Mutating a helical minibinder against an SgcJ/EcaC family oxidoreductase

The starting design was an 80-residue minibinder that laid its first and third helices against an SgcJ/EcaC family oxidoreductase from an Actinomycetes bacterium. Every structure and binding outcome described here was computed, not measured.

Target: MVSPEQVQHVVDAYVAGTNAEERAAVLALFRPDAVWHDPVGQPPHVGHEGIGAFWDQVHALAERIELVPGDVIVAGNEAAMVFKIHTVVGGTSMEMDAVEIFEIGDDGRIVTLKAYWDMSRARTRPERG

Starting binder: RKFNVKLPPGSAPVELLQKLLKVLEDEIEEKKIEDEEFFKKVEEAEKVINKGLNSPKEMKDFNKQLNKLVKEMDELLAKQ

Predicted starting complex, target first:
């Protein structure tokens, strides 16, 4: 079983890689057959191919994405992260509260990532900037 | 006026796009936009969205074209 420090490291690398737009670094955190539910309740993104396609779509559409982590709680091989997502799409600023649940395998890679957010609760700033 | 587009259900990119379109639709209604040039850009954006969402190979160009059109519409809105 992975150590709590290894689990925390993966969460930190995911946040840093996303904020720095480091596609390859973030994909490498996932197992080749990992499943990313984003959001939960919609068709998941499966494997590096599906996860990579998801990454490409979101980052091409959004002018900026920033994950602002709050509490991260590690339990066993899993972590729950409470955070805010800031995005800019077409000049419109959007902010969402979200939770992500990470499940880390024995190899230290993400097996499953589940993202909980609801766009109907997003705050938008349609001002020119 | 509402954008005439067919968006597939349920993914983060689709949700972001839906939110953007709603924001623009509300601004058009609020400002009572009647500018013909503006609505020509709306029609161009509709075509880009409908084409891009049905063609994964064109996703890179779709996003660049959409962002350019949205910025042009925003500039026209600022002149109202």
């Amino acid at each position: 079983m992975v150590s709590p420090e290894q689990v925390q490291h993966v969460v930190d690398a995911y946040v840093a890689g996303t904020n720095a737009e480091e596609r390859a670094a973030v994909l490498a955190l996932f197992r080749p057959d990992a499943v990313w539910h984003d959001p939960v309740g919609q068709p998941p993104h499966v494997g590096h191919e599906g996860i990579g396609a998801f990454w490409d779509q979101v980052h091409a559409l959004a002018e900026r994405i920033e994950l602002v982590p709050g509490d991260v709680i590690v339990a066993g091989n899993e972590a729950a992260m409470v955070f805010k997502i800031h995005t800019v799409v077409g000049g419109t600023s959007m902010e969402m509260d979200a939770v992500e649940i990470f499940e880390i395998g024995d190899d230290g890679r993400i097996v499953t990532l589940k993202a909980y957010w609801d766009m109907s609760r997003a705050r938008t700033r349609p001002e020119r900037g | 006026r509402k954008f005439n587009v067919k968006l597939p259900p349920g993914s983060a990119p689709v949700e972001l796009l839906q939110k953007l379109l709603k924001v623009l639709e509300d601004e058009i209604e609020e400002k009572k936009i009647e500018d013909e040039e503006f609505f020509k850009k709306v029609e161009e954006a509709e075509k880009v969205i409908n084409k891009g969402l049905n063609s994964p190979k064109e996703m890179k160009d779709f996003n660049k074209q959409l962002n350019k059109l949205v910025k042009e519409m925003d500039e026209l809105l600022a002149k109202q």

On binder helix 1, A12, P13, E15, L16, K19 and L20 covered a largely hydrophobic target surface that included F54, L61, V89, M94, W117 and M119. On helix 3, M59 and N63 rested against target Q57 and L61. Binder E27 and D74 both formed salt bridges with target R128.

1. G10A/L16F/N63I decreased predicted affinity. L16 had nestled among target L61, V89 and M119, where a phenyl ring may have been too bulky, but the candidate had no reliable pose to show which mutation mattered.

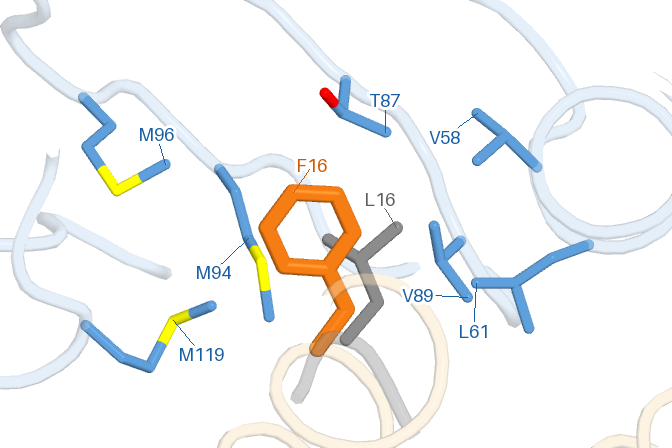
L16F beside target L61, V89 and M119, with the old side chain gray, the new one orange and target residues blue, as in all close-ups. In every panel, a dashed line is a polar contact in that particular model; some don't hold up in repeat predictions, and the text doesn't count them.

2. E15Q/L16K/L17R was strongly disfavored by the calculation. No dependable binding mode emerged. Two leucines near target L61 had become charged, and burying such charges would plausibly be costly.

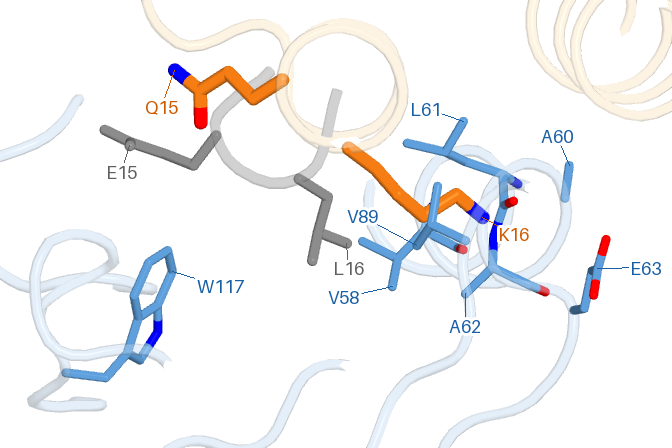
L16K and E15Q laid onto the earlier pose, near target L61, V89 and W117.

3. E15Q/M59T/N63L/V70Y left predicted affinity essentially unchanged. Q15 kept the glutamate's contacts with target W117 and M119, and L63 stayed on L61. T59 hydrogen-bonded to target Q57 and Y70 reached R128, to no net benefit.

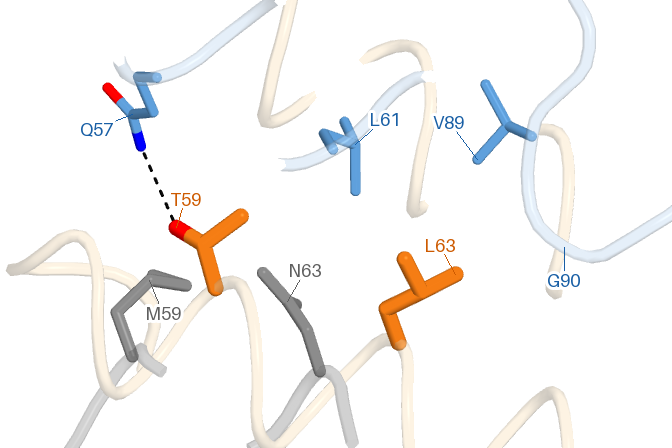
N63L and M59T near target Q57 and L61, with the old binder laid onto the new pose.

4. K19E made little difference to predicted binding. The lysine had lain across target M94, M119 and T124, whereas the glutamate found no lasting partner, suggesting that those contacts were dispensable.

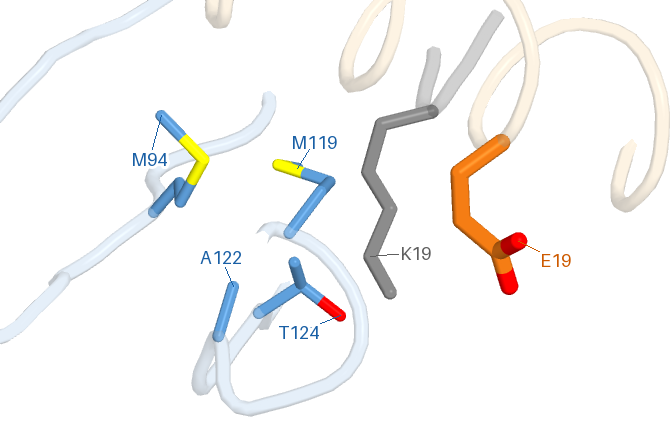
K19E beside target M94, M119 and T124.

5. L16G was about neutral in the calculation. The leucine's packing gave way to a glancing approach to target M94 and M119. The binder shifted away from target F54, bringing P13 onto L61 and L17 onto V89, which perhaps compensated.

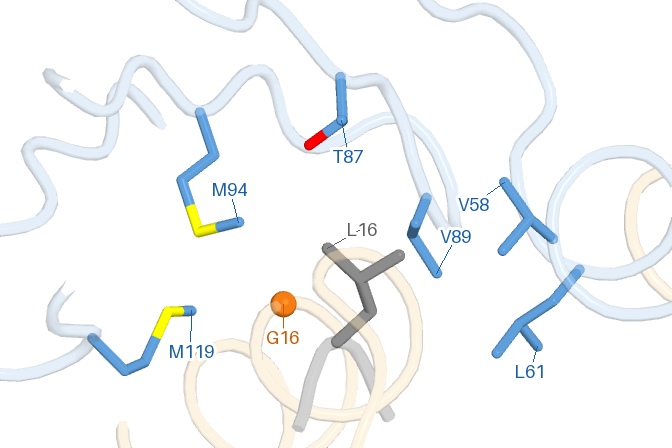
L16G among target L61, V89, M94 and M119.

6. E15Q/M59L/N63S increased predicted affinity and became the running best. S63 still lay against target L61 but now hydrogen-bonded to the backbone of L61 and G90, a good use for a short hydroxyl side chain. L59 added L61 to its Q57 contact, while Q15 packed as before. Since E15Q also appeared in neutral candidate 3, the helix 3 pair seemed the likelier cause.

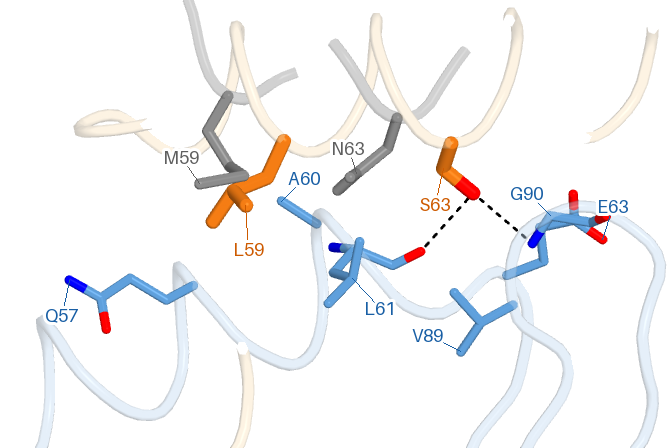
N63S and M59L near target Q57, L61 and G90, with the old binder laid onto the new pose.

7. With S11H/Q15Y/K19F, the modelled interface deteriorated. Y15 gained target P39 and a hydrogen bond to Q42, F19 added A122, and H11 made no stable contact. Perhaps to accommodate the rings, the binder moved, separating L16 from target M119 and L59 from L61.

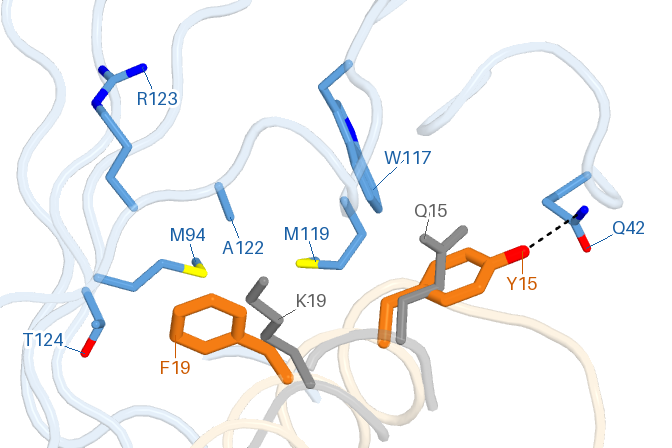
K19F and Q15Y near target Q42, M94, W117 and M119.

8. S11N/L17F/L20R/V23T brought a large predicted loss. The pose was too uncertain to interpret. L17 had touched target L61, and L20 had covered V89, T92 and M94, a mostly nonpolar patch that probably suited arginine poorly.

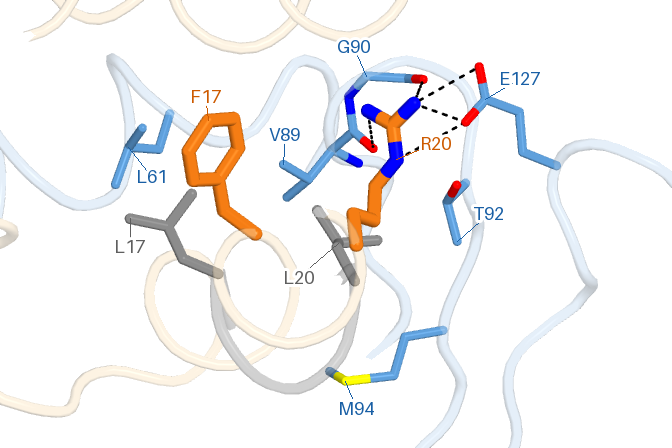
L20R and L17F near target L61, V89, T92 and M94.

9. V14T/K19A/L20G/N54K was predicted to bind more tightly and became the running best. A19 retained target M94 and M119, while G20 gave up most of the leucine's packing. Binder V23 gained target T92 and P126, as though the smaller side chains let the helix settle closer. K54 hydrogen-bonded through its backbone to target Q57, and T14 stayed off the interface. The credit could not be divided.

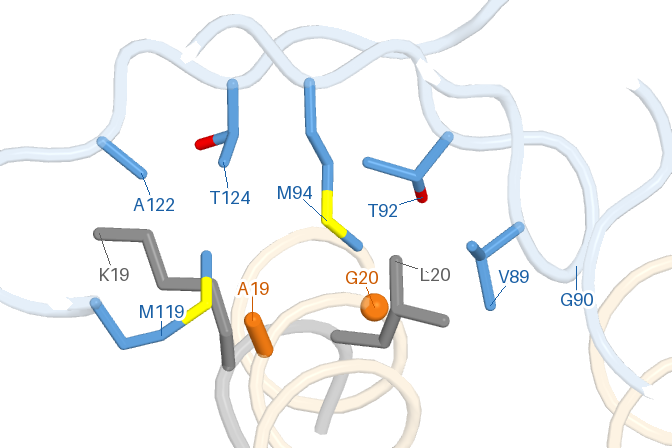
K19A and L20G facing target V89, T92, M94 and M119.

10. Predicted affinity fell sharply with L17F/S63A/D74R. F17 lost the leucine's hold on target L61, and A63 lacked the hydroxyl for the backbone hydrogen bonds. R74 found target G91, T92 and P126, but R128 lost its salt bridges to both 74 and E27.

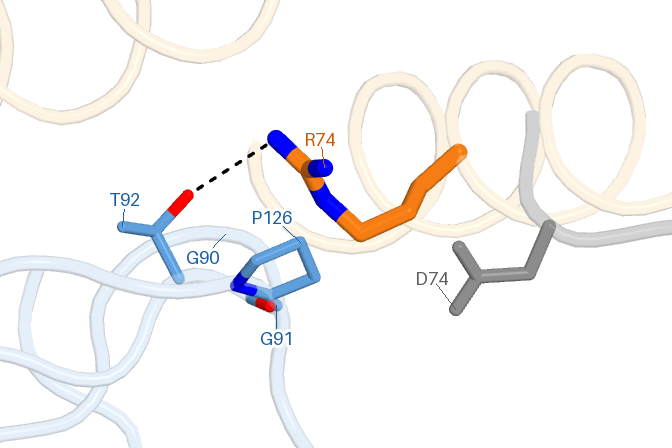
D74R near target G91, T92 and P126, with the old binder laid onto the new pose.

11. A12R/L17T/E27A/V70L was predicted to bind much more weakly. Where alanine had fitted against target F54 and W117, arginine lay on P43 instead, and the pose shifted. T17 only grazed target L61, A27 could not pair with R128, and L70 remained peripheral.

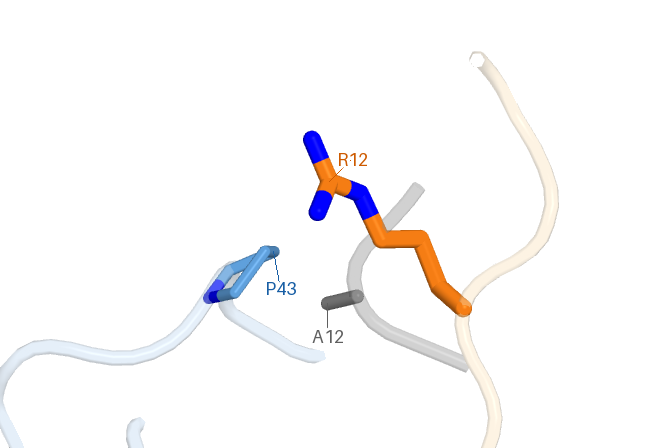
A12R beside target P43, with the old binder laid onto the new pose.

12. The calculation disfavored V23A/E27I/S63N/N67D. N63 preserved the serine's hydrogen bonds, but A23 lost most of the valine's packing and I27 traded the salt bridge for contact with target P126. D67 paired with target R128, yet placed a negative charge beside E63, to which the asparagine had hydrogen-bonded.

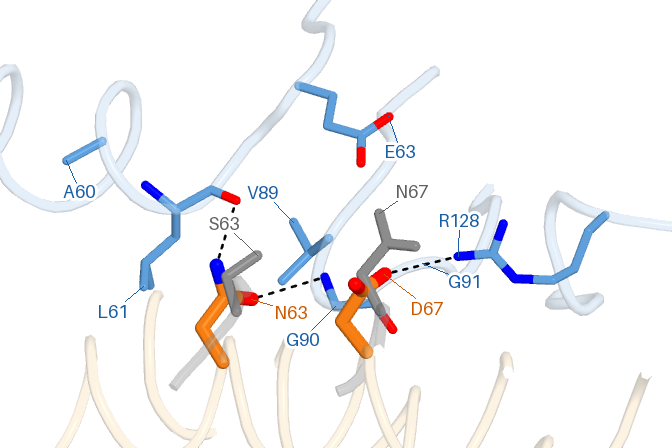
S63N and N67D near target L61, E63, G90 and R128.

13. V48A/M73L/L77I gave a predicted gain and was carried forward. M73 had only brushed target R128, and none of the new residues engaged the target consistently. The contacts did not explain the result, though better packing within the binder was possible.

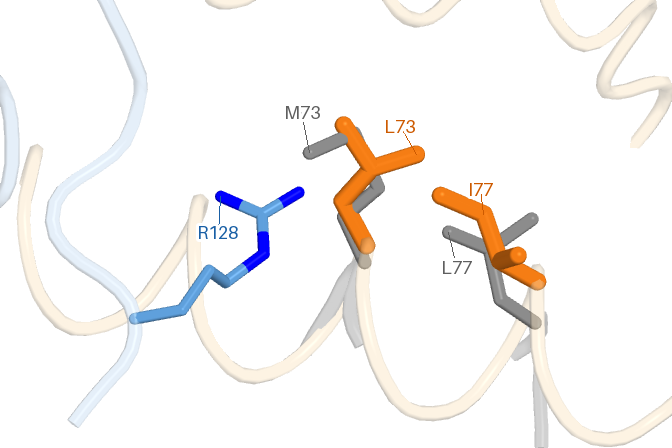
M73L and L77I, with target R128.

14. N4K left the modelled interface about as good as before, and the running best stood. Neither side chain at this loop position made sustained contact with the target.

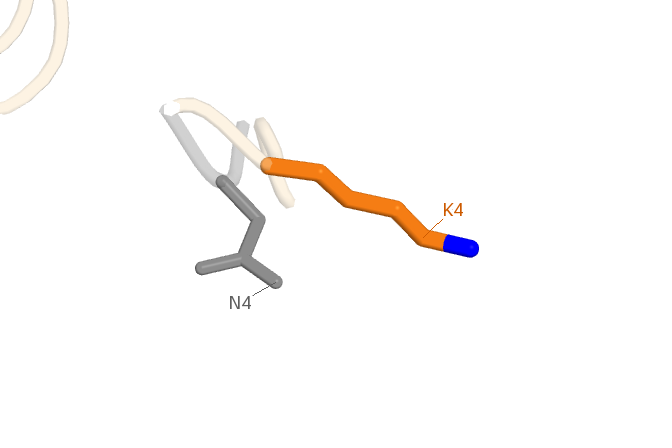
N4K, with no target residue close enough to draw.

15. P9A/E27Q/S63D/D74A caused a steep decrease in predicted affinity. Both acidic partners of target R128 were gone, and A9 lost a faint contact with Q42. D63 lay on target Q57, A60 and L61 without the serine's hydrogen bonds, probably because a carboxylate cannot donate to backbone carbonyls.

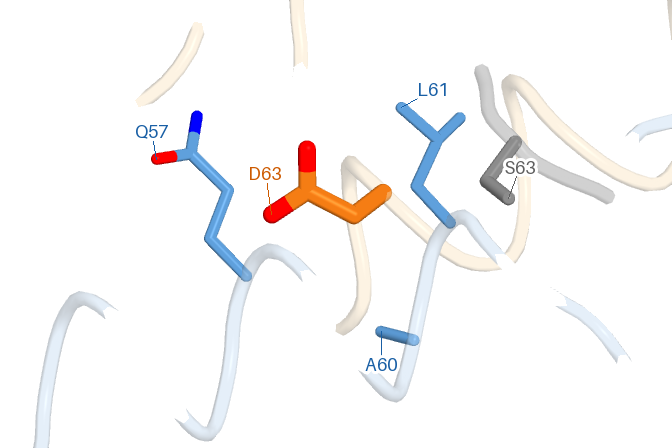
S63D near target Q57, A60 and L61, with the old binder laid onto the new pose.

16. A12Y/G20A/S63R produced a predicted loss. Y12 kept target F54 and W117, added V58, M96 and M119, and hydrogen-bonded to T87, while A20 reached V89. However, R63 bonded to the target backbone at A60 and A62 instead of L61 and G90, and binder N67 left G90. That rearrangement may have outweighed the extra packing.

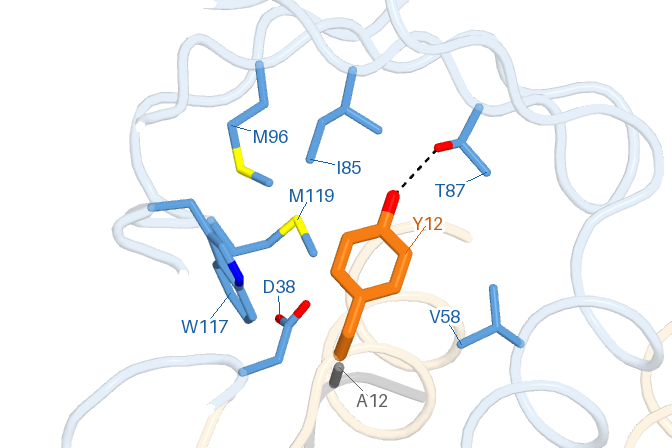
A12Y among target V58, T87, M96, W117 and M119.

17. The modelled interface improved with F62M, which became the running best. Neither residue had a steady target contact, so the effect was presumably indirect, through packing inside the binder. P9 gained a backbone hydrogen bond to target Q42, L16 reached M96 and N67 reached G91, while P13 left L61.

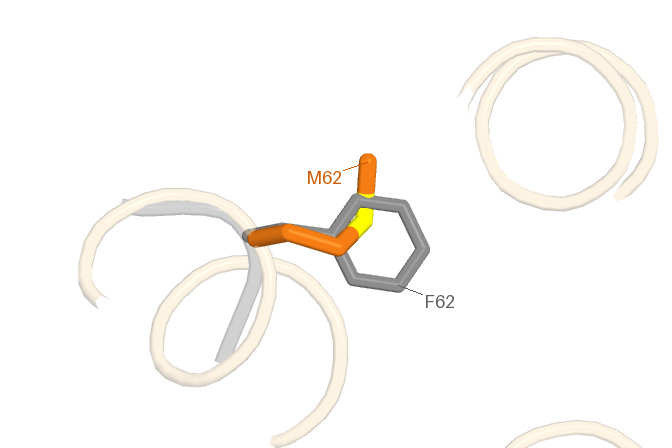
F62M, with no target residue close enough to draw.

18. With L16I/L17W/K54H/D74Q, the modelled interface deteriorated badly. I16 exchanged target M96 for V89 and M94, and W17 stayed on L61. H54 lost the hydrogen bond to target Q57, and neither Q74 nor E27 held a salt bridge to R128.

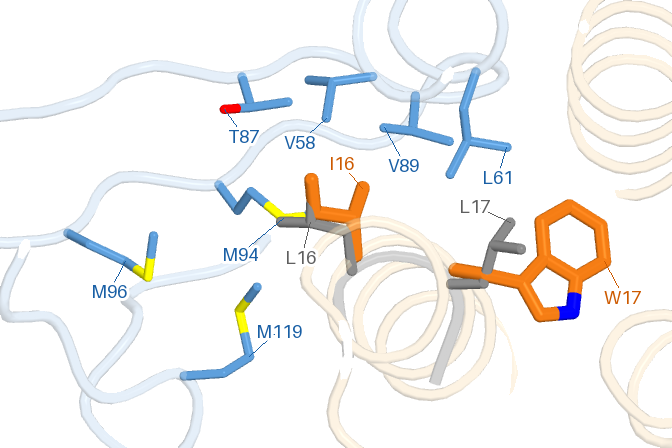
L16I and L17W near target L61, V89, M94 and M96.

Candidate 17 was the best overall, combining the mutations of candidates 6, 9, 13 and 17. It had a confidently modelled interface and was predicted to bind far more tightly than the starting design.

Final binder: RKFNVKLPPGSAPTQLLQAGLKVLEDEIEEKKIEDEEFFKKVEEAEKAINKGLKSPKELKDMSKQLNKLVKELDELIAKQ

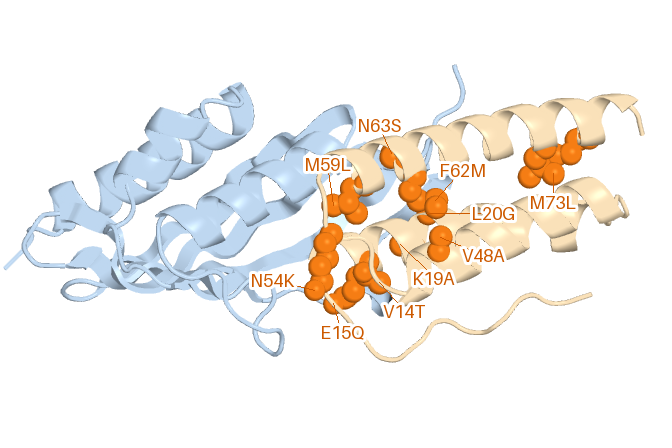
The final complex, with the target pale blue, the binder pale orange and side chains that differ from the start as orange spheres.

Because most mutations came in groups, the preferences at single positions remain inferences. On helix 1, the predictions favor compact side chains over the target's hydrophobic surface: A12 against F54 and W117, A19 and G20 near M94, and V23 on T92, T124 and P126, with Q15 lying across W117 and M119. Binder L16 and L17 both cover target L61. Position 16 tolerated glycine, but every candidate that replaced L17 suffered a large predicted loss.

On helix 3, the predictions favor L59 against target Q57 and L61, and a small hydrogen-bond donor, S63, at the backbone of L61 and G90. Binder E27 and D74 are best kept acidic for target R128, and the residues behind the interface, notably M62, also matter. The calculation argues against new charges or bulky rings on the contact face of helix 1, and against an acid at binder 67 beside target E63.